# A minibinder against a Burkholderiales cupin

A tryptophan carried on a loop is the most distinctive residue of this site on the target, a cupin from Burkholderiales. The site also takes in strand residues, among them a glycine, an arginine and two methionines, and several lysines. A helical minibinder of 66 residues is varied against it, each trial starting from the running best. All structures and effects described here are model predictions, and none has been tested by experiment.

Target sequence: MSHFSFARSASLVALAMIPMASWAIHGAEGVEWGAPPPVLAKGAKFAVLLGDPNQPGPYVVRLSVPAGYRVLPHWHSQAENVTVISGTVMIGMGDKWDSKALKVQKAGSFGSIPAKTNHFAMFKVPTVIQIHGEGPFDLNYVDPADDPQKAYK

Starting binder sequence: MTLEELVREARKYINEPGLPEFDALLRQIYAAIEAQGDNAEEQYDSLLGAMMEPDFTFAEWAAEQQ

In silico complex, binder last:
């Protein structure tokens, strides 16, 4: 049995894969905040550090929110990996808001929420979280009436 | 303003957390709890979560802190 290498070929477009513009380091003051995805309630700011959260492929984003900001029960089509950069988030699992289910996650905490897992969050103080994963980064409310974009009641 | 009065005012803003008025009320709520004694952080976390519930009453929350 012989097999051969094949050389082919692939060329290399490789070139061009700009070697990880991710090499560019984002300092805390270098984050460019903009409007959040429209599915998020007002008060948030959103930044893309790597990739495109609307497309397949790896992404890194940050969310900046004021104290008392909530994300009502929802799920994502892909796993969500959350790091608390500053502040404090309280996260609960389930399909209904339940303040007694909230668990405190301080700066430095990391958690991974599996795909299609219902959860909700409230932010105790002004908070920045970093989220990374494989896109798309969607957000699907358990109760469609919770979506600030929708008029259905 | 009493703690109960501060919470009543804050609940008018729970769907507008980016407003400076809400932030100011939350700071006053924390200060009022801290002035009452121990466990200020735990009581504040409990109150912040509970006051977001549609059926929240201050009296029921306060009774649970005993």
């Amino acid at each position: 049995m012989s097999h051969f290498s094949f050389a082919r070929s692939a060329s290399l477009v490789a070139l061009a894969m700009i070697p990880m513009a991710s090499w560019a380091i984002h300092g805390a003051e270098g984050v460019e905040w903009g409007a959040p995805p429209p599915v998020l309630a007002k008060g948030a700011k959103f930044a893309v550090l790597l990739g495109d959260p609307n497309q397949p492929g790896p992404y890194v984003v940050r969310l900046s929110v004021p104290a008392g900001y909530r994300v009502l029960p929802h799920w994502h089509s892909q796993a969500e990996n959350v790091t608390v950069i500053s502040g404090t988030v309280m996260i609960g699992m389930g399909d209904k808001w339940d303040s007694k289910a909230l668990k405190v996650q301080k700066a430095g905490s990391f958690g991974s929420i599996p795909a299609k897992t219902n959860h909700f969050a409230m932010f105790k103080v002004p908070t920045v979280i970093q989220i990374h994963g494989e896109g798309p980064f969607d957000l699907n409310y358990v109760d469609p009436a919770d979506d600030p974009q929708k008029a259905y009641k | 303003m009493t703690l109960e009065e501060l919470v009543r005012e804050a609940r008018k803003y729970i769907n507008e957390p980016g407003l400076p008025e809400f932030d100011a009320l939350l700071r006053q709520i924390y200060a009022a709890i801290e002035a009452q004694g121990d466990n200020a952080e735990e009581q504040y976390d409990s109150l912040l979560g509970a006051m977001m519930e549609p059926d929240f009453t201050f009296a029921e929350w306060a009774a649970e802190q005993q």

At the outset, binder Pro17, Phe22 and Leu26 cover the target segment from Pro66 to Tyr69. On the binder's third helix, Glu41, Tyr44, Asp45 and Leu48 gather around target Lys124, while Met52 rests on target Arg70 and Met122. Just beyond that helix, binder Glu53 meets the tryptophan, target Trp97.

## The third helix and the residues facing target Arg70 and Lys124

In the first trial, the binder is altered by p.Asp45Asn/p.Glu53Ile, and its predicted grip on the target is loosened. Binder Asp45 forms a salt bridge with target Lys124, and binder Glu53 hydrogen bonds to target Ser99. Asparagine lacks the charge for the first interaction, and isoleucine the polar atoms for the second. The variant cannot be placed reliably, and neither substitution can be blamed alone.

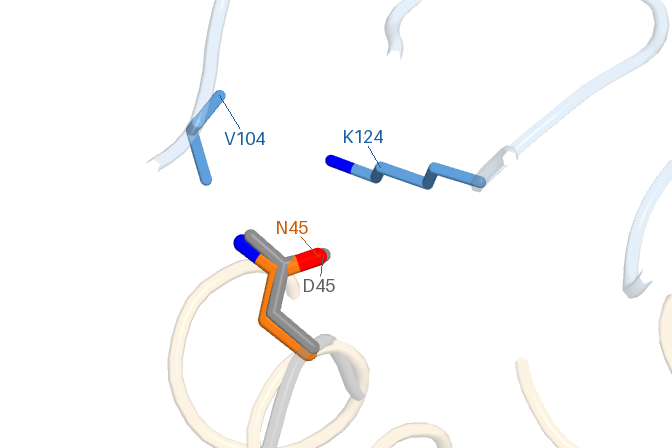
The p.Asp45Asn substitution overlaid on the earlier pose near target Val104 and Lys124, with the old side chain gray, the new one orange and target residues blue. Dashes in these pictures mark polar contacts in a single prediction; the discussion ignores those that don't recur across predictions.

By prediction, p.Asp45Gly leaves the binder holding the target more tightly. Glycine gives up the salt bridge and only grazes target Met90 and Lys124. Its neighbours gain, however: binder Glu41 and Tyr44 each add a backbone-mediated hydrogen bond with Lys124, and binder Leu48 reaches target Gly68. Removing the side chain may let the helix settle closer. This variant becomes the running best.

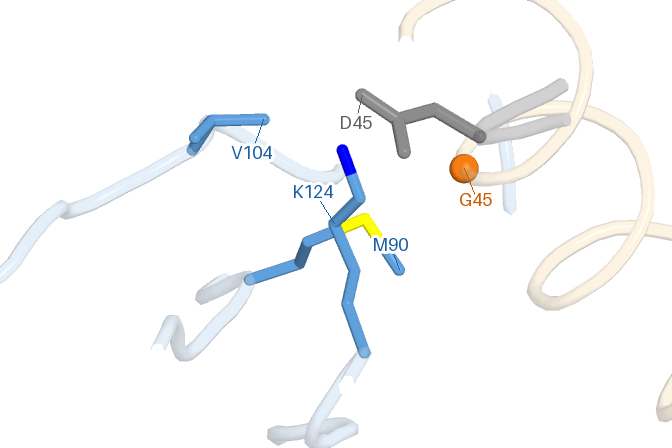
The p.Asp45Gly substitution with target Met90, Val104 and Lys124.

The p.Ile14Leu variant, set against the running best, is modelled as a roughly equivalent binder. Either isomer at this loop position only brushes target Arg70. Binder Met52 loses its packing against target Gly68 and its backbone hydrogen bond with Arg70, at no evident net cost. The substitution is not carried forward from this trial.

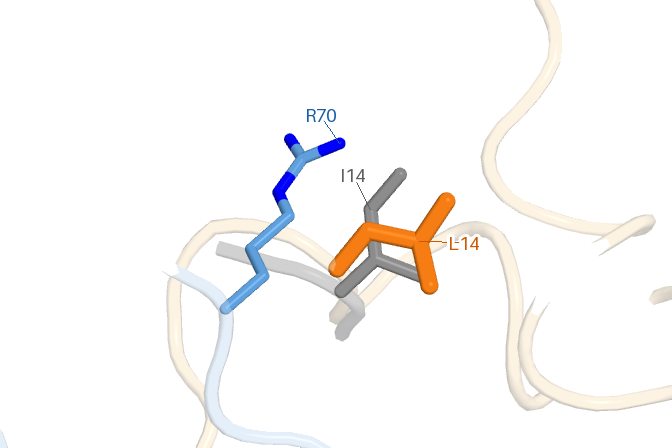
The p.Ile14Leu substitution beside target Arg70.

Predicted binding after p.Gly49Trp is greatly reduced. Binder Gly49, in the third helix, lies close enough to target Trp97 for a backbone hydrogen bond. So close an approach probably leaves no room for an indole ring, although the variant yields no dependable structure to confirm a clash. Glycine stays.

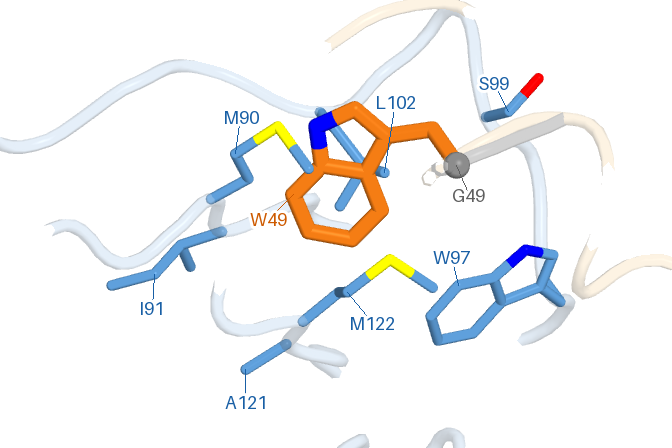
The p.Gly49Trp substitution overlaid on the earlier pose, among target residues including Met90, Trp97 and Met122.

## The binder's loops and the middle of the third helix

The binder is next altered by p.Pro17Gln, which sharply loosens its computed grip. In the running best, this loop proline lies against target Pro66 and Tyr69. Its ring offers a compact nonpolar surface and restrains the backbone, and a flexible, polar glutamine plausibly forfeits both advantages. Proline is retained.

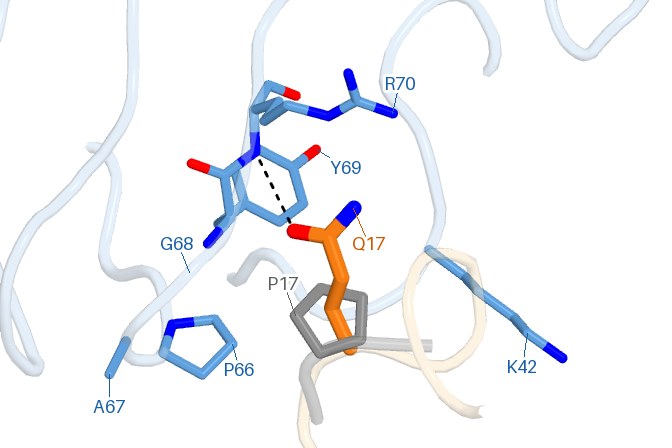
The p.Pro17Gln substitution with target Lys42 and the segment from Pro66 to Arg70.

The p.Glu53Lys substitution is expected to leave the binder attached far less tightly. Binder Glu53 sits near the like charge of target Asp98, so a positive residue might seem attractive. Yet the glutamate also lies against target Trp97 and hydrogen bonds to both the backbone and side chain of target Ser99. Lysine's ammonium group cannot accept hydrogen bonds, which may outweigh any electrostatic benefit, and the variant is set aside.

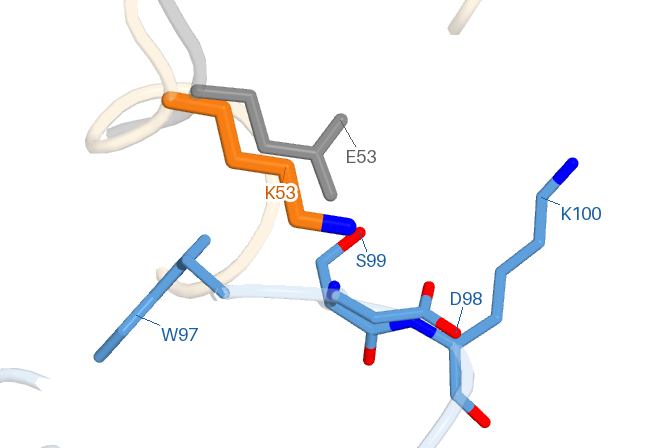
The p.Glu53Lys substitution overlaid on the earlier pose, with target Trp97, Asp98, Ser99 and Lys100.

Compared with the running best, the p.Gly45Gln variant is a much weaker binder in the model. It returns a side chain to the point where the helix skims target Met90 and Lys124. Glutamine is longer than the original aspartate and cannot form its salt bridge, so it may bring crowding without compensation. Binder Gly45 is kept.

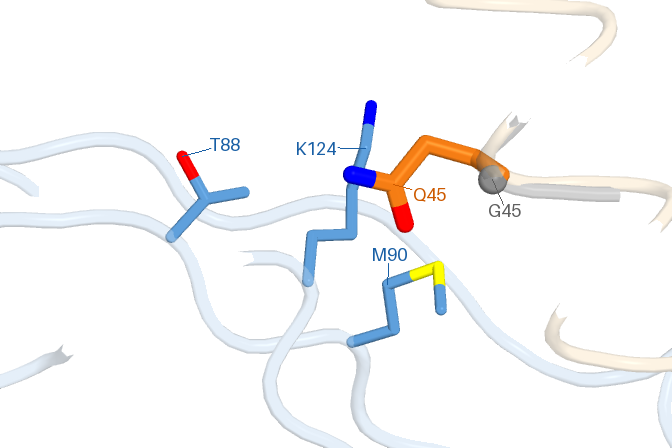
The p.Gly45Gln substitution overlaid on the earlier pose, with target Thr88, Met90 and Lys124.

Computed binding after p.Leu48Met falls steeply. Binder Leu48 nestles against target Gly68, Met122 and Lys124, linking separate stretches of the target chain. Methionine is also hydrophobic, but it is unbranched and more flexible, which suggests that shape matters here as well as nonpolar character. Leucine remains.

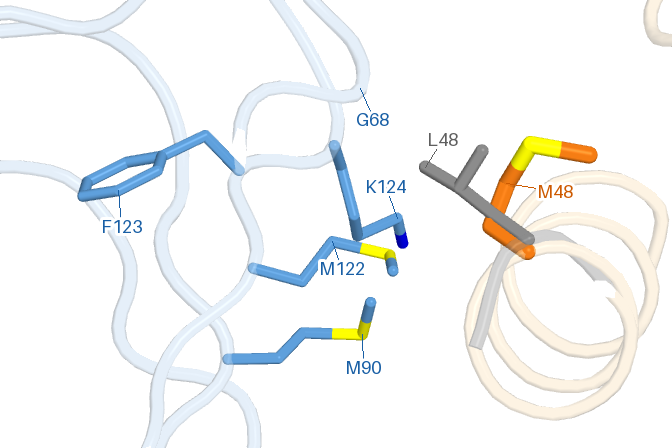
The p.Leu48Met substitution overlaid on the earlier pose, with target residues including Gly68, Met122 and Lys124.

Altering the binder by p.Glu16Gly greatly loosens its predicted grip. Binder Glu16 has no persistent contact with the target, so contacts do not explain the result. One possibility is that glycine makes the loop too mobile to present the adjacent Pro17. The substitution is dropped.

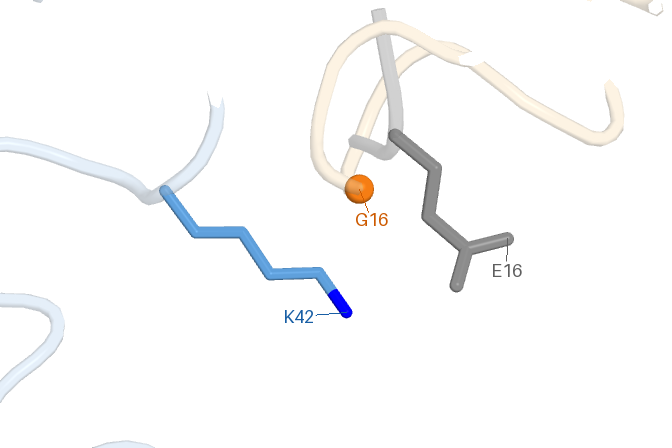
The p.Glu16Gly substitution overlaid on the earlier pose near target Lys42.

According to the model, p.Glu16Asp leaves the binder bound about as tightly as before. Aspartate makes glancing contact with target Lys42, while binder Met52 loses its backbone hydrogen bond with target Arg70. Together with the glycine trial, this suggests that keeping a side chain, perhaps an acidic one, matters more than its exact length. The running best keeps Glu16.

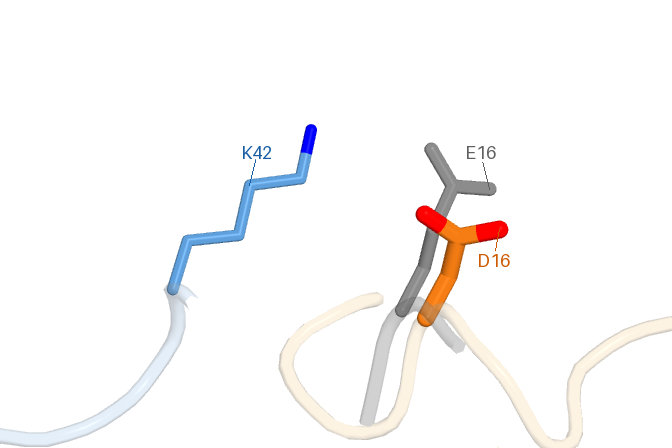
The p.Glu16Asp substitution near target Lys42.

## The surfaces around target Gly68 and Ser99

The p.Phe22Tyr/p.Gln43Thr variant, set against the running best, is predicted to be a stronger binder. On the binder's second helix, Tyr22 preserves the ring's packing against target Gly68 and adds a hydrogen bond to that residue's backbone, which the absence of a side chain leaves accessible. Binder position 43 makes no lasting target contact as either residue. Elsewhere, binder Pro17 loses its packing with target Pro66, and binder Leu48 with target Gly68. The new hydroxyl is a plausible source of the gain, but the trial does not isolate it. Both substitutions enter the running best.

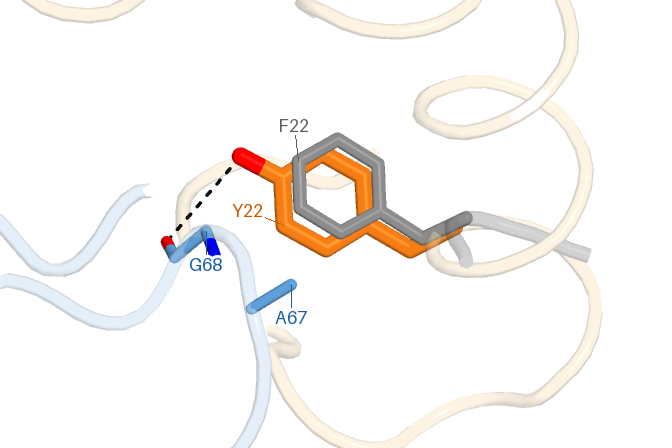
The p.Phe22Tyr substitution with target Ala67 and Gly68.

Modelled binding after p.Asn15Trp/p.Glu53Arg is much reduced. Binder Asn15 hydrogen bonds from its loop to target Arg70, and binder Glu53 does so to target Ser99. Both are exchanged for bulkier side chains ill suited to accepting hydrogen bonds. With no reliable placement of the variant, their shares in the loss are unknown, and neither substitution is kept.

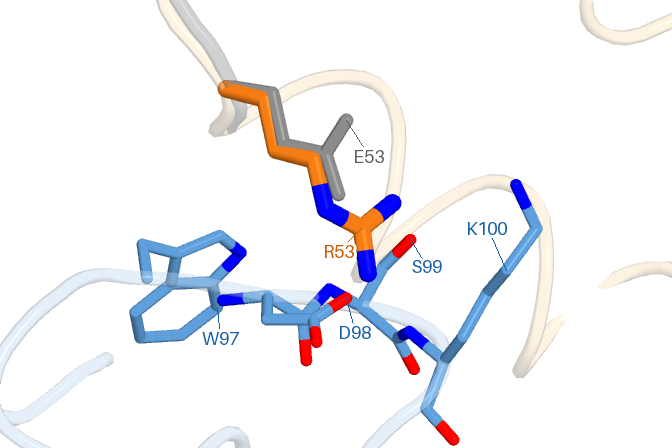
The p.Glu53Arg substitution overlaid on the earlier pose, with target Trp97, Asp98, Ser99 and Lys100.

When the binder is altered by p.Tyr22Leu, its expected grip slackens severely. Leucine has neither the hydroxyl that bonds to target Gly68 nor the flat ring that covers it. Since phenylalanine serves in the earlier designs without a hydroxyl, loss of the aromatic face probably contributes. Tyrosine stays.

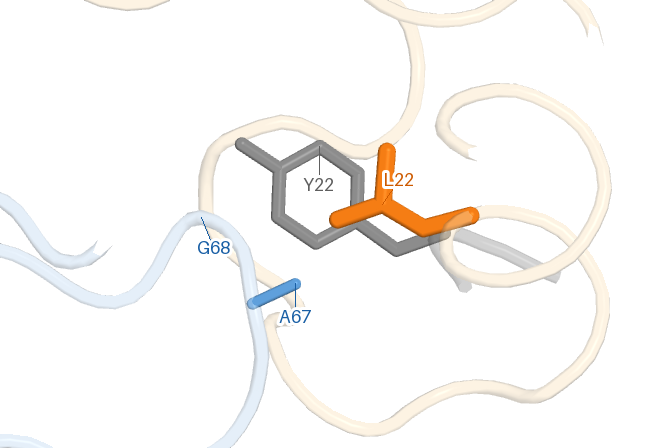
The p.Tyr22Leu substitution with target Ala67 and Gly68.

In the computation, p.Glu53Gln leaves the binder holding the target far less tightly. Glutamine nearly matches glutamate in shape and removes the like-charge pairing with target Asp98, so this is a particularly informative comparison. The likely inference, consistent with every replacement tried here, is that the hydrogen bonds to target Ser99 depend on a carboxylate, with its charge and its two accepting oxygens. Glutamate is retained.

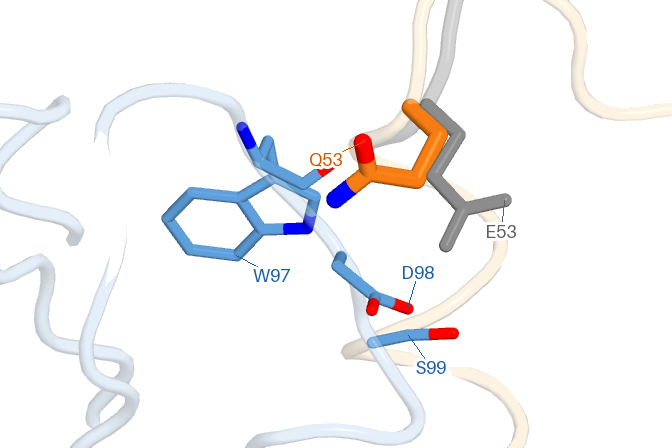
The p.Glu53Gln substitution overlaid on the earlier pose, with target Trp97, Asp98 and Ser99.

Beside the running best, the p.Leu26Phe variant is a far weaker binder by prediction. Binder Leu26, a helical turn from Tyr22, rests on target Ala67. A larger, rigid ring may fit poorly against this small residue, although the variant's own contacts are uncertain. It is not adopted.

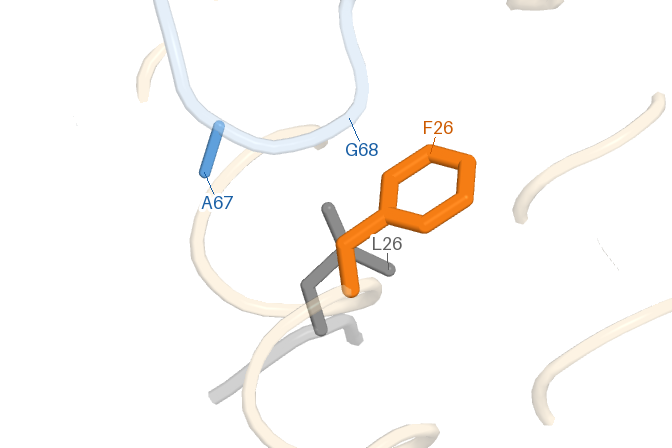
The p.Leu26Phe substitution with target Ala67 and Gly68.

Predicted binding after p.Leu26Tyr is also greatly reduced. Adding a hydroxyl does not rescue an aromatic ring opposite target Ala67, which supports a steric reading of both trials. The residue that suits binder position 22 thus appears unsuitable one turn away, and Leu26 remains.

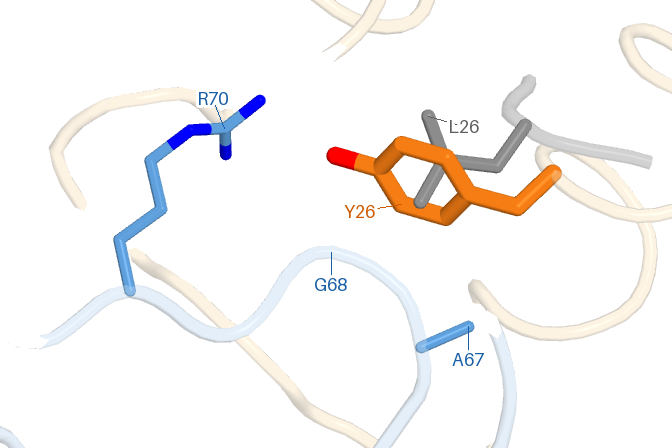
The p.Leu26Tyr substitution with target Ala67, Gly68 and Arg70.

## The margins of the interface

The binder is altered by p.Ala50Leu, and its modelled grip is greatly loosened. Binder Ala50, on the third helix, makes only light contact with target Ser99. Light contact need not mean spare room: leucine may crowd the serine and disturb its bonds with binder Glu53, though no trustworthy structure shows this. Alanine is kept.

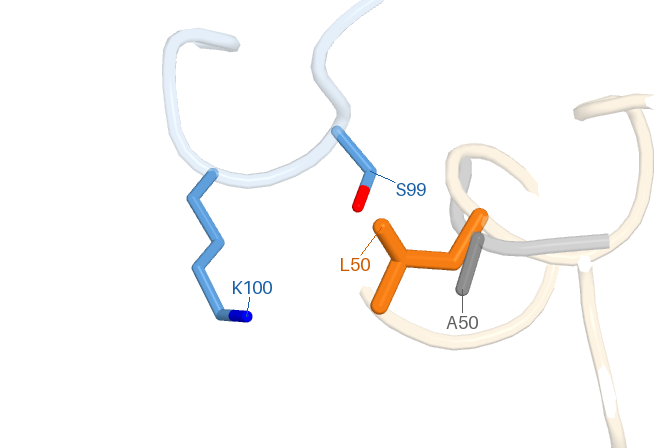
The p.Ala50Leu substitution overlaid on the earlier pose, with target Ser99 and Lys100.

Applied to the running best that now carries Tyr22 and Thr43, p.Ile14Leu is predicted to leave the binder bound more tightly. Both isomers now pack against target Arg70, and binder Glu41 loses its backbone hydrogen bond with target Lys124, so the contacts do not account for the gain. The same substitution is neutral in the third trial, which suggests that its value depends on the surrounding design. It is carried forward.

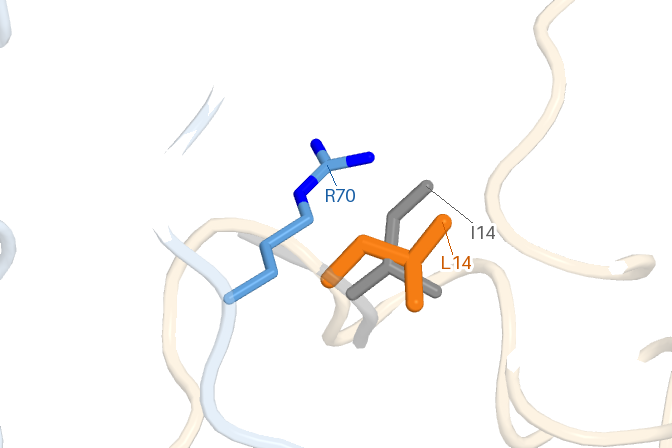
The p.Ile14Leu substitution with target Arg70.

## The interface as a whole

The best design overall carries p.Ile14Leu/p.Phe22Tyr/p.Gln43Thr/p.Asp45Gly. It is predicted to bind far better than the starting design, and its interface is modelled with confidence.

Final binder sequence: MTLEELVREARKYLNEPGLPEYDALLRQIYAAIEAQGDNAEETYGSLLGAMMEPDFTFAEWAAEQQ

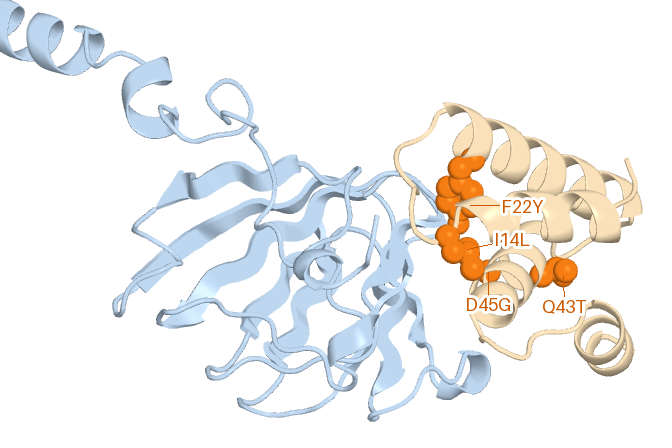
The whole final complex, with the target pale blue, the binder pale orange and the side chains that differ from the start as orange spheres.

Along target Ala67 to Arg70, the predictions favor closely fitted shapes: leucine at binder position 14, proline at 17, an aromatic ring at 22, probably best as tyrosine, and leucine at 26. Binder Asn15 adds a hydrogen bond to target Arg70. On the third helix they favor small residues, namely Gly45, Gly49 and Ala50, around a branched Leu48 that meets target Met122 and Lys124. At binder position 53 they favor glutamate against target Trp97 and Ser99, despite the neighbouring negative charge.

Other modelled contacts are never varied, so their requirements remain open. Binder Tyr44 engages target Lys124, binder Met52 spans target Gly68, Arg70, Trp97 and Met122, and binder Glu41 and Glu64 form salt bridges with target Lys124 and Lys100, respectively.

The predictions argue against bulk at binder positions 45, 49 and 50, aromatic rings at 26, glycine at 16 and loss of the rings at 17 and 22. They also disfavor the seemingly conservative choices of methionine at 48 and glutamine at 53. In the model, this target prefers a binder that can approach closely and hydrogen bond to its backbone, even at the price of a salt bridge.